User: What surface of the target does this minibinder cover? The target is an Apea-like HEPN domain-containing protein from Burkholderiales, and the binder has 92 residues.

Target: MPLINPFSTLAVPKELVVEFLGCFARCEYAMKASTYARDDHGIAAAAWQRLANDAGAWVQVQAGTPLDEAIELLTTAPPRLQSFGGGWQAVPLRGGHRLAQAIDAAVRVRHNLFHGGKHAPEAAPGRDAALVNAALVLVTAVVDQCPGDLRDAYNGA

Starting binder: SLEEVLDKEGVSKENKEFIIKLVKKVFGGKDLSKDEKKEIMNEVQIHFDDYDIYQKYYSIDENGPNYNEEFKKLMEYFLKKHAPEAFDYINQ

Modelled complex:
Amino acid sequence: MPLINPFSTLAVPKELVVEFLGCFARCEYAMKASTYARDDHGIAAAAWQRLANDAGAWVQVQAGTPLDEAIELLTTAPPRLQSFGGGWQAVPLRGGHRLAQAIDAAVRVRHNLFHGGKHAPEAAPGRDAALVNAALVLVTAVVDQCPGDLRDAYNGA
Amino acid sequence: SLEEVLDKEGVSKENKEFIIKLVKKVFGGKDLSKDEKKEIMNEVQIHFDDYDIYQKYYSIDENGPNYNEEFKKLMEYFLKKHAPEAFDYINQ
């Protein structure tokens, strides 16, 4: 019995998945090489919640832009979490302000995609792809606009 | 003192300052407002990024008669998990 193609059951285009995961992984590499590194019991981790908290001070969001639309989707129709025993549930986003909540949603998009929740999608057609694209737009903008060393770490070796 | 206990265990300065603040606010004898609890939970996530703690916080009935007690129990669970020396300190 041959194994199935692992992309055959995803509702998100393969190219979009590759682009998003690549961007997210590069961002985590950059975060660990910047002031957004966190010490998790001796192991380096990306400090996503601290970045999310700080981003409200420096991310510029103009009404009607792709970034504004991405934040709106992520905060008003956020990704759900997979329930033990099957199905999906709504859980409030973390974060003390709208942008922090959007970033938490983008991290949740990555979580759901990597940890197997999306290989049998039950969402409306196009929703998963829209969430992945919104997360990509947001993460890209956060890195691009971040003051200090994060952007340089993302662009360097 | 709590600071001395945390120093002996090698807790980072940032986490030490947060744990001391949390112990004073949560276990200092005064009930916290809903907004104060939310702020504390946000800081827990900034420092520890612990989704299990966040999900447990979310499941507390904020309009229930035991809201304050359940939040304190959750913060004890947090301390036992992430700063057991502080957990021991508040239960001496």
């Amino acid at each position: 019995m041959p194994l199935i193609n692992p992309f055959s059951t995803l509702a998100v285009p393969k190219e979009l998945v590759v682009e998003f995961l690549g961007c997210f992984a590069r961002c985590e590499y950059a975060m660990k090489a910047s002031t957004y590194a966190r010490d998790d019991h001796g192991i380096a981790a990306a400090a996503w919640q601290r970045l999310a908290n700080d981003a409200g001070a420096w991310v510029q969001v103009q009404a009607g832009t792709p970034l504004d639309e991405a934040i709106e989707l992520l905060t008003t129709a956020p990704p759900r979490l997979q329930s033990f025993g099957g199905g999906w549930q709504a859980v409030p986003l973390r974060g003390g302000h709208r942008l922090a909540q959007a970033i938490d949603a983008a991290v949740r998009v990555r979580h759901n995609l990597f940890h197997g929740g999306k290989h049998a999608p039950e969402a409306a057609p196009g929703r998963d792809a829209a969430l992945v694209n919104a997360a990509l737009v947001l993460v890209t903008a956060v890195v691009d606009q971040c003051p200090g060393d994060l952007r340089d770490a993302y662009n360097g070796a | 003192s709590l600071e001395e206990v945390l120093d002996k265990e090698g807790v980072s300065k940032e986490n030490k300052e947060f744990i001391i603040k949390l112990v004073k606010k949560v276990f200092g004898g005064k009930d916290l407002s809903k907004d104060e609890k939310k702020e504390i939970m946000n800081e827990v996530q900034i420092h520890f990024d612990d989704y299990d703690i966040y999900q447990k916080y979310y499941s507390i009935d904020e309009n229930g008669p035991n809201y304050n007690e359940e939040f304190k129990k959750l913060m004890e669970y947090f301390l036992k998990k992430h700063a057991p020396e502080a957990f021991d300190y508040i239960n001496q």

Model: It covers a target loop that includes V91, P92 and R94, a helical patch at Q49, R50 and N53, and nearby R38, L81 and R108. The binder meets these with helices 3 and 4 and the loop between them. All structures and binding changes here are computational predictions, not observations. Each design is compared with the parent sequence, meaning the best one so far.

User: Binder Q45, in helix 3, touches target Q49 and hydrogen-bonds to target R94; H82, in helix 5, grazes target H41. What happens to binding with Q45T+H82F?

Model: It is predicted to deteriorate, and no reliable bound structure emerges. Threonine may be too short to reach target R94, though H82F could also contribute.

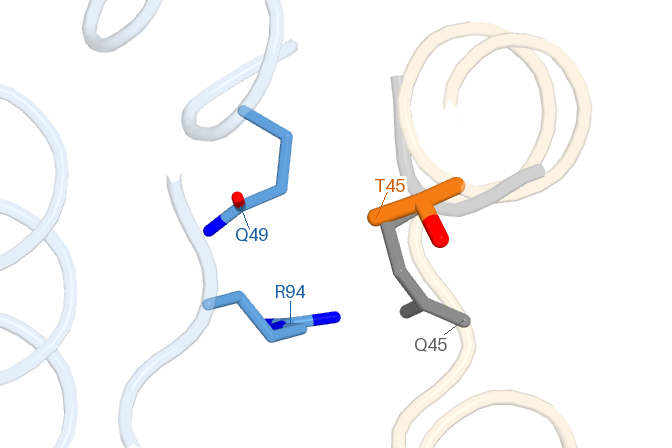
Q45T beside target Q49 and R94, with the old side chain gray, the new one orange and target residues blue. These views use one predicted model apiece and draw its polar contacts as dashes; some don't hold up in repeat predictions, and the text doesn't count them.

User: Binder E14, in helix 2, has no steady contact, while I46, in helix 3, rests against target R50 and N53. How's binding affected by E14D+I46M?

Model: Negatively, in the prediction, with the binder's placement uncertain. Flexible methionine may fit that patch less well than branched isoleucine, but its effect isn't isolated.

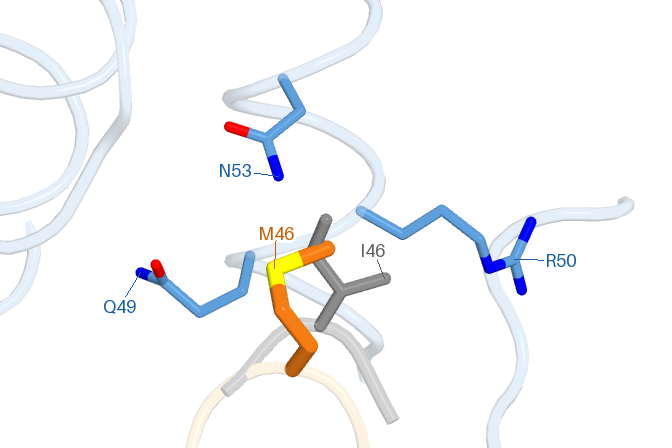
I46M beside target Q49, R50 and N53.

User: Binder Y54, in helix 4, lies against target V91, P92 and R94 and hydrogen-bonds to the P92 backbone. Is Q45E+Y54E likely to make the binder stickier?

Model: No, it is predicted to be less sticky, with no clear binding position. Negative charge near target R94 apparently cannot replace the amide and the aromatic ring.

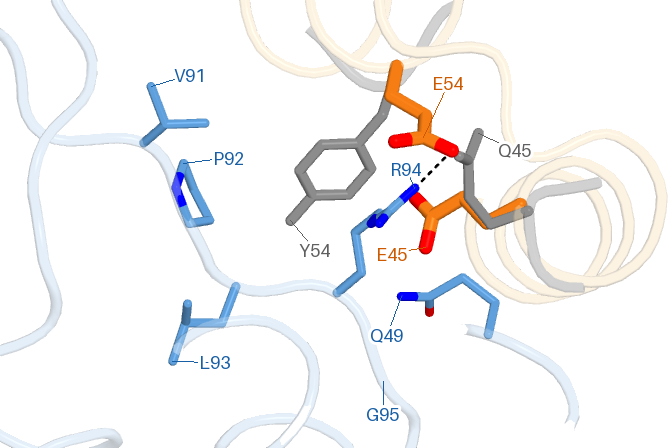
Q45E+Y54E with target Q49, V91, P92 and R94.

User: Binder D50, in the connecting loop, only brushes target R94. What happens with D50S+Y54E?

Model: Predicted binding deteriorates, and the complex is unresolved. Both designs containing Y54E lose, which hints that the ring matters, although neither tests it alone.

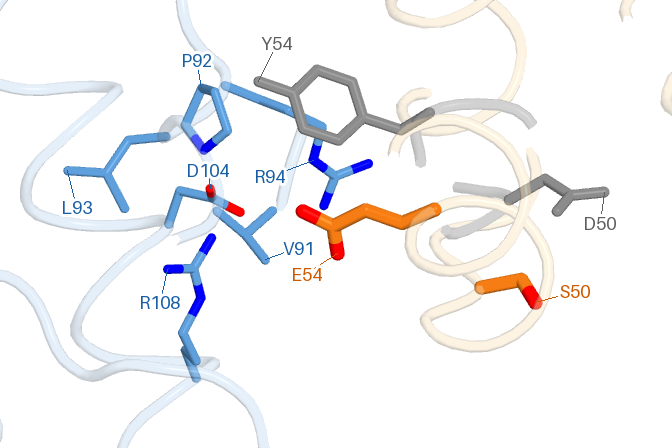
D50S+Y54E with target P92, R94, D104 and R108.

User: Binder Q55, in helix 4, just reaches target L81. How's binding affected by Q45L+Q55I?

Model: Negatively, according to the model, which gives no dependable contacts. Leucine cannot make glutamine's hydrogen bond to target R94, a plausible cost.

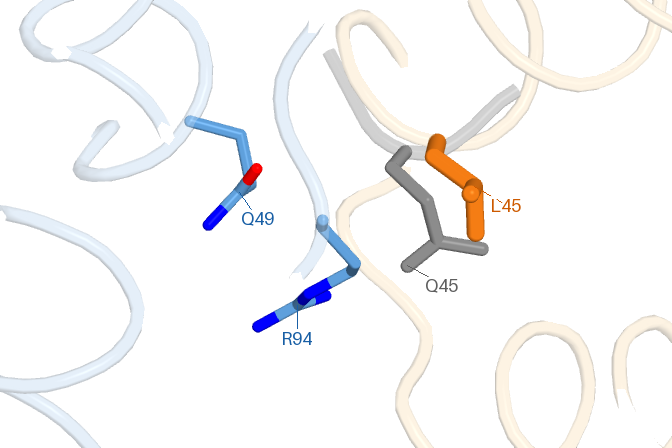
Q45L beside target Q49 and R94.

User: Is Q45M+D50E, changing two neighbors of target R94, likely to make the binder stickier?

Model: No, weaker binding is expected, with no settled placement. Methionine has roughly glutamine's length but lacks its amide, so reach alone may not suffice. D50E may share the blame.

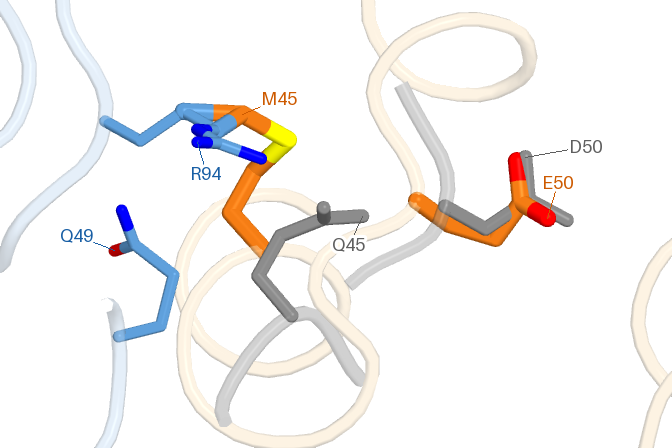
Q45M+D50E beside target Q49 and R94.

User: What happens with Y54I+Q55Y, which replaces the ring on the target loop and puts one at the position near target L81?

Model: Binding is predicted to deteriorate, and the docking is uncertain. A ring one step along a helix points elsewhere, so it probably cannot substitute.

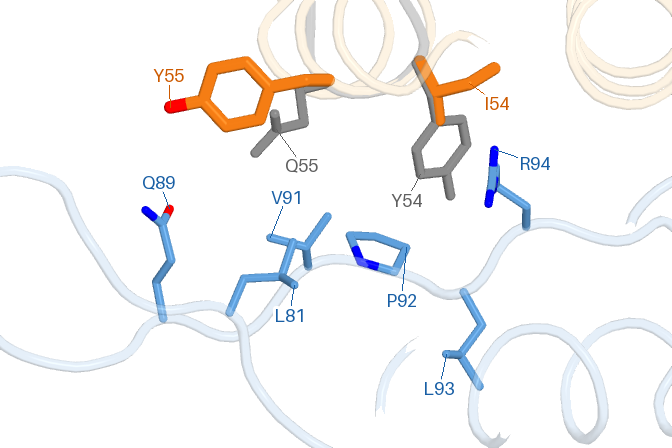
Y54I+Q55Y laid onto the parent's pose, near target L81, V91, P92 and R94.

User: Binder N42, in helix 3, skims target G95 and G96, and E14 has no regular partner. How's binding affected by E14Y+N42R?

Model: Positively, by prediction. Binder Y14 lies against target R50, and binder R42 hydrogen-bonds to target N53. Aromatic rings pair well with arginine's flat charged group, but either new contact could explain the gain. This becomes the parent sequence.

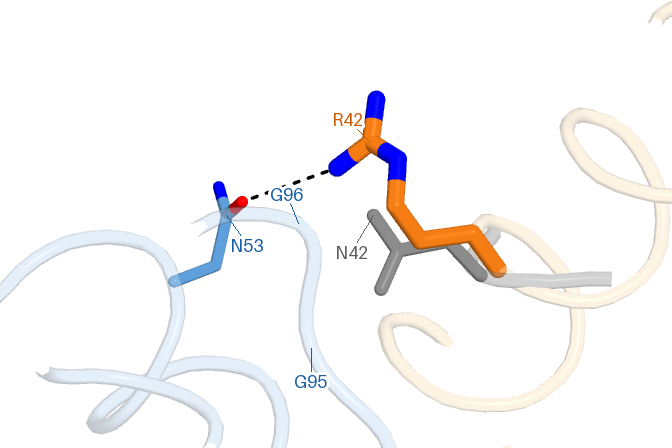
N42R with target N53, G95 and G96.

User: Binder Y51, in helix 4, contacts target L81 and R94 and hydrogen-bonds to target R108. Is I46D+Y51D, which also alters the contact with target R50 and N53, likely to be stickier?

Model: No, it is predicted to be far less sticky, with no credible complex. Two bulky side chains become short charged ones, probably losing packing and making burial costly.

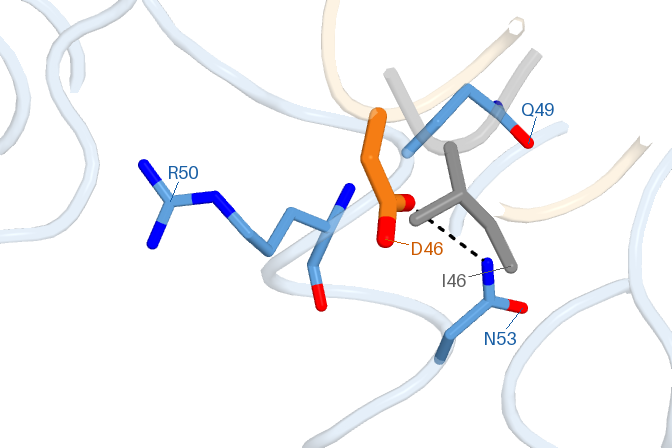
I46D beside target Q49, R50 and N53.

User: Binder Y54 now hydrogen-bonds to the backbone of target P92 and L93 and rests on P92 and R94. What happens with I46E+Y54R?

Model: Predicted binding deteriorates sharply, leaving the placement undefined. Arginine may be repelled by target R94, and glutamate may be a poor replacement for isoleucine's nonpolar surface.

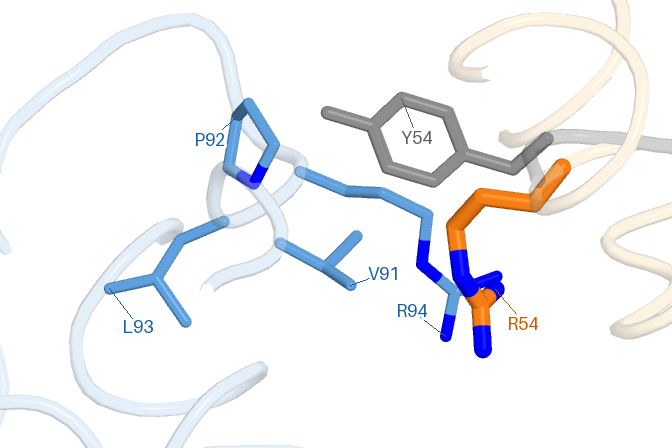
Y54R laid onto the parent's pose, beside target V91, P92, L93 and R94.

User: Binder R42 and I46 both contact target N53. How's binding affected by R42N+I46D?

Model: Very negatively, in the model, with no trustworthy bound structure. Every design with an acid at binder position 46 fares badly despite nearby target R50, suggesting that packing matters more there than charge pairing.

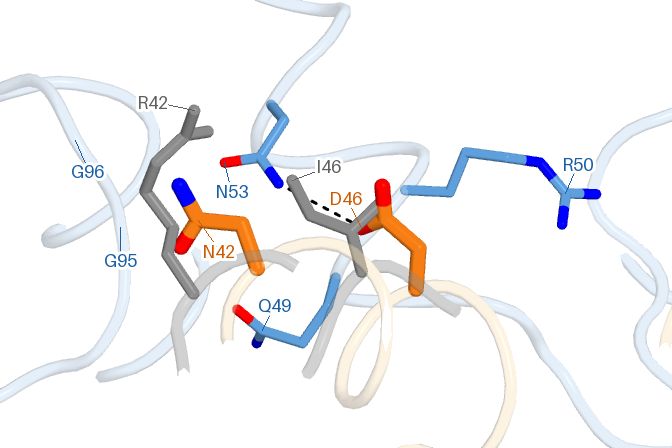
R42N+I46D with target R50, N53, G95 and G96.

User: Binder D49, in the connecting loop, touches target Q49 and forms a salt bridge with target R94. Is D49Q+Y54W likely to make the binder stickier?

Model: No, much weaker binding is predicted, and the contacts are unresolved. Neutral glutamine cannot keep the salt bridge, but this design alone cannot separate that from the larger ring.

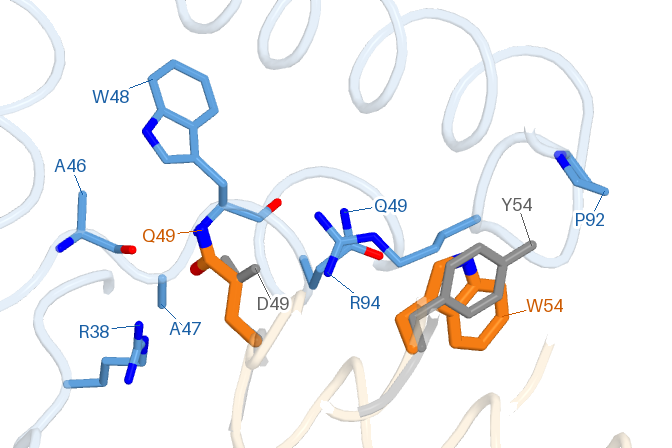
D49Q+Y54W laid onto the parent's pose, near target R38, Q49, P92 and R94.

User: Binder S59, in helix 4, makes no lasting contact, whereas Y51 meets target L81, R94 and R108. What happens with Y51D+S59Q?

Model: Binding is expected to deteriorate greatly, with no convincing placement. Losing tyrosine's packing and hydrogen bond seems the likelier cause.

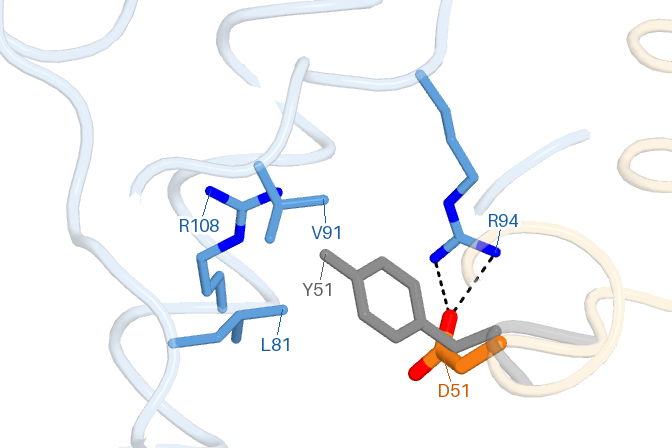
Y51D with target L81, V91, R94 and R108.

User: How's binding affected by R42N+Y54W, changing the partners of target N53 and of the P92 loop?

Model: Positively, the model predicts. Binder W54 hydrogen-bonds to the backbone of target P92 and covers P92, L93 and R94, while binder N42 again skims target G95 and G96. Tryptophan plausibly suits this loop by offering a broader ring that still donates a hydrogen bond, though neither change is isolated. The result also points toward D49Q and I46D as the trouble in the earlier pairings. This is the new parent sequence, retaining Y14.

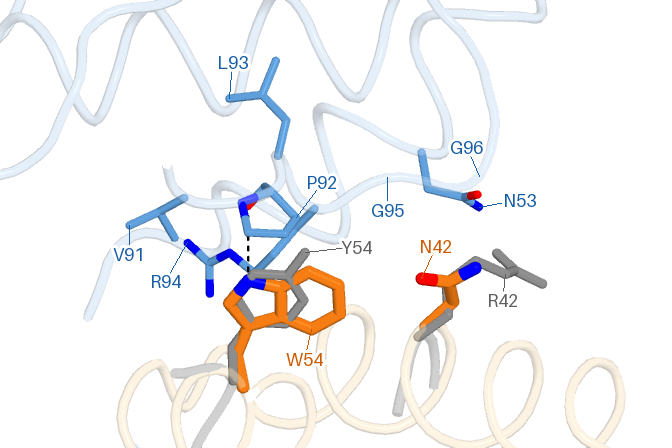
R42N+Y54W with target N53, P92, L93, R94 and G95.

User: Binder Q45 and D49 both hold target R94, by hydrogen bond and salt bridge respectively. Is Q45V+D49T likely to be stickier?

Model: No, it is computed to be far less sticky, and no firm arrangement appears. Valine has no polar group and threonine no charge, so both links are probably lost.

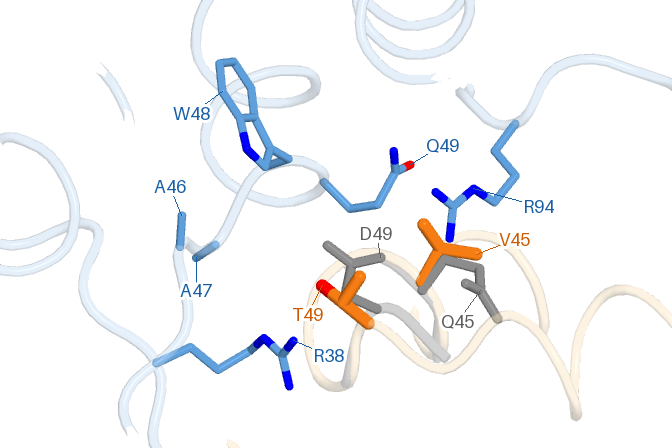
Q45V+D49T laid onto the parent's pose, near target R38, Q49 and R94.

User: Binder Y58, in helix 4, leans on target V91 and P92. What happens with D49T+Y58I?

Model: Predicted binding falls steeply, with no reliable structure to inspect. All the designs replacing binder D49 lose heavily, which implicates the salt bridge without clearing Y58I.

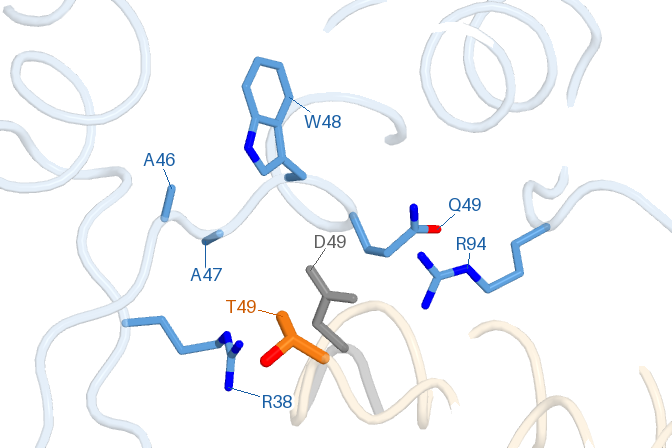
D49T laid onto the parent's pose, near target R38, W48, Q49 and R94.

User: Binder Q55 has no steady contact in this parent, and Y58 still meets target V91 and P92. How's binding affected by Q55I+Y58V?

Model: Positively, in the prediction, so both changes are kept. Binder I55 lightly touches target L81 and V91, and binder V58 sits against target P92. Nonpolar side chains may suit this nonpolar edge, but such sparse contacts don't fully explain the gain.

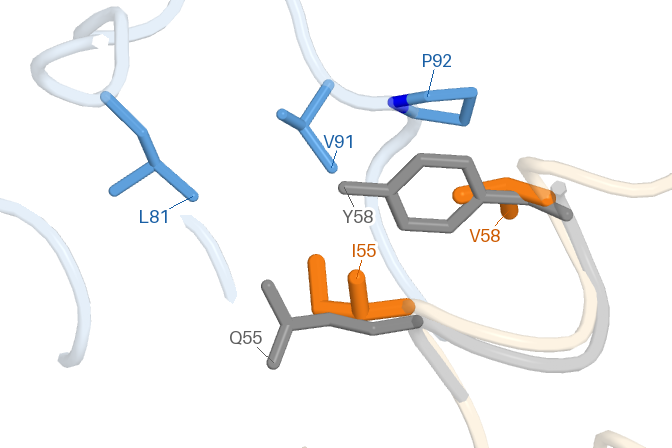
Q55I+Y58V with target L81, V91 and P92.

User: Which design ranks best overall?

Model: The one carrying E14Y+Y54W+Q55I+Y58V relative to the start. Its predicted binding is far better than the starting binder's, and its interface is modelled with confidence.

Final binder: SLEEVLDKEGVSKYNKEFIIKLVKKVFGGKDLSKDEKKEIMNEVQIHFDDYDIWIKYVSIDENGPNYNEEFKKLMEYFLKKHAPEAFDYINQ

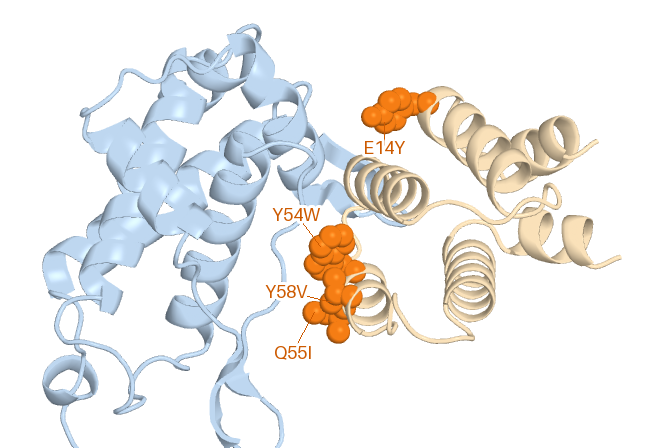
The whole final complex, with the target pale blue, the binder pale orange and side chains that differ from the start as orange spheres.

User: What does this target want from a binder?

Model: The predictions favor surrounding target R94 with an amide at binder position 45, an acid at 49 and aromatic rings at 51 and 54. Binder Y51 also hydrogen-bonds to target R108, and W54 to the backbone of target P92, so rings with a polar group appear well suited.

Around that core, they favor binder I46 against target R50 and N53, binder Y14 on target R50, and branched nonpolar residues at binder positions 55 and 58, facing target L81, V91 and P92.

They disfavor designs that replace binder Q45 or D49, put methionine or an acid at 46, put aspartate at 51, or remove the ring at 54. Adding acids simply because the target is rich in arginine finds no support. Since the changes all come in pairs, each single-position preference remains an inference.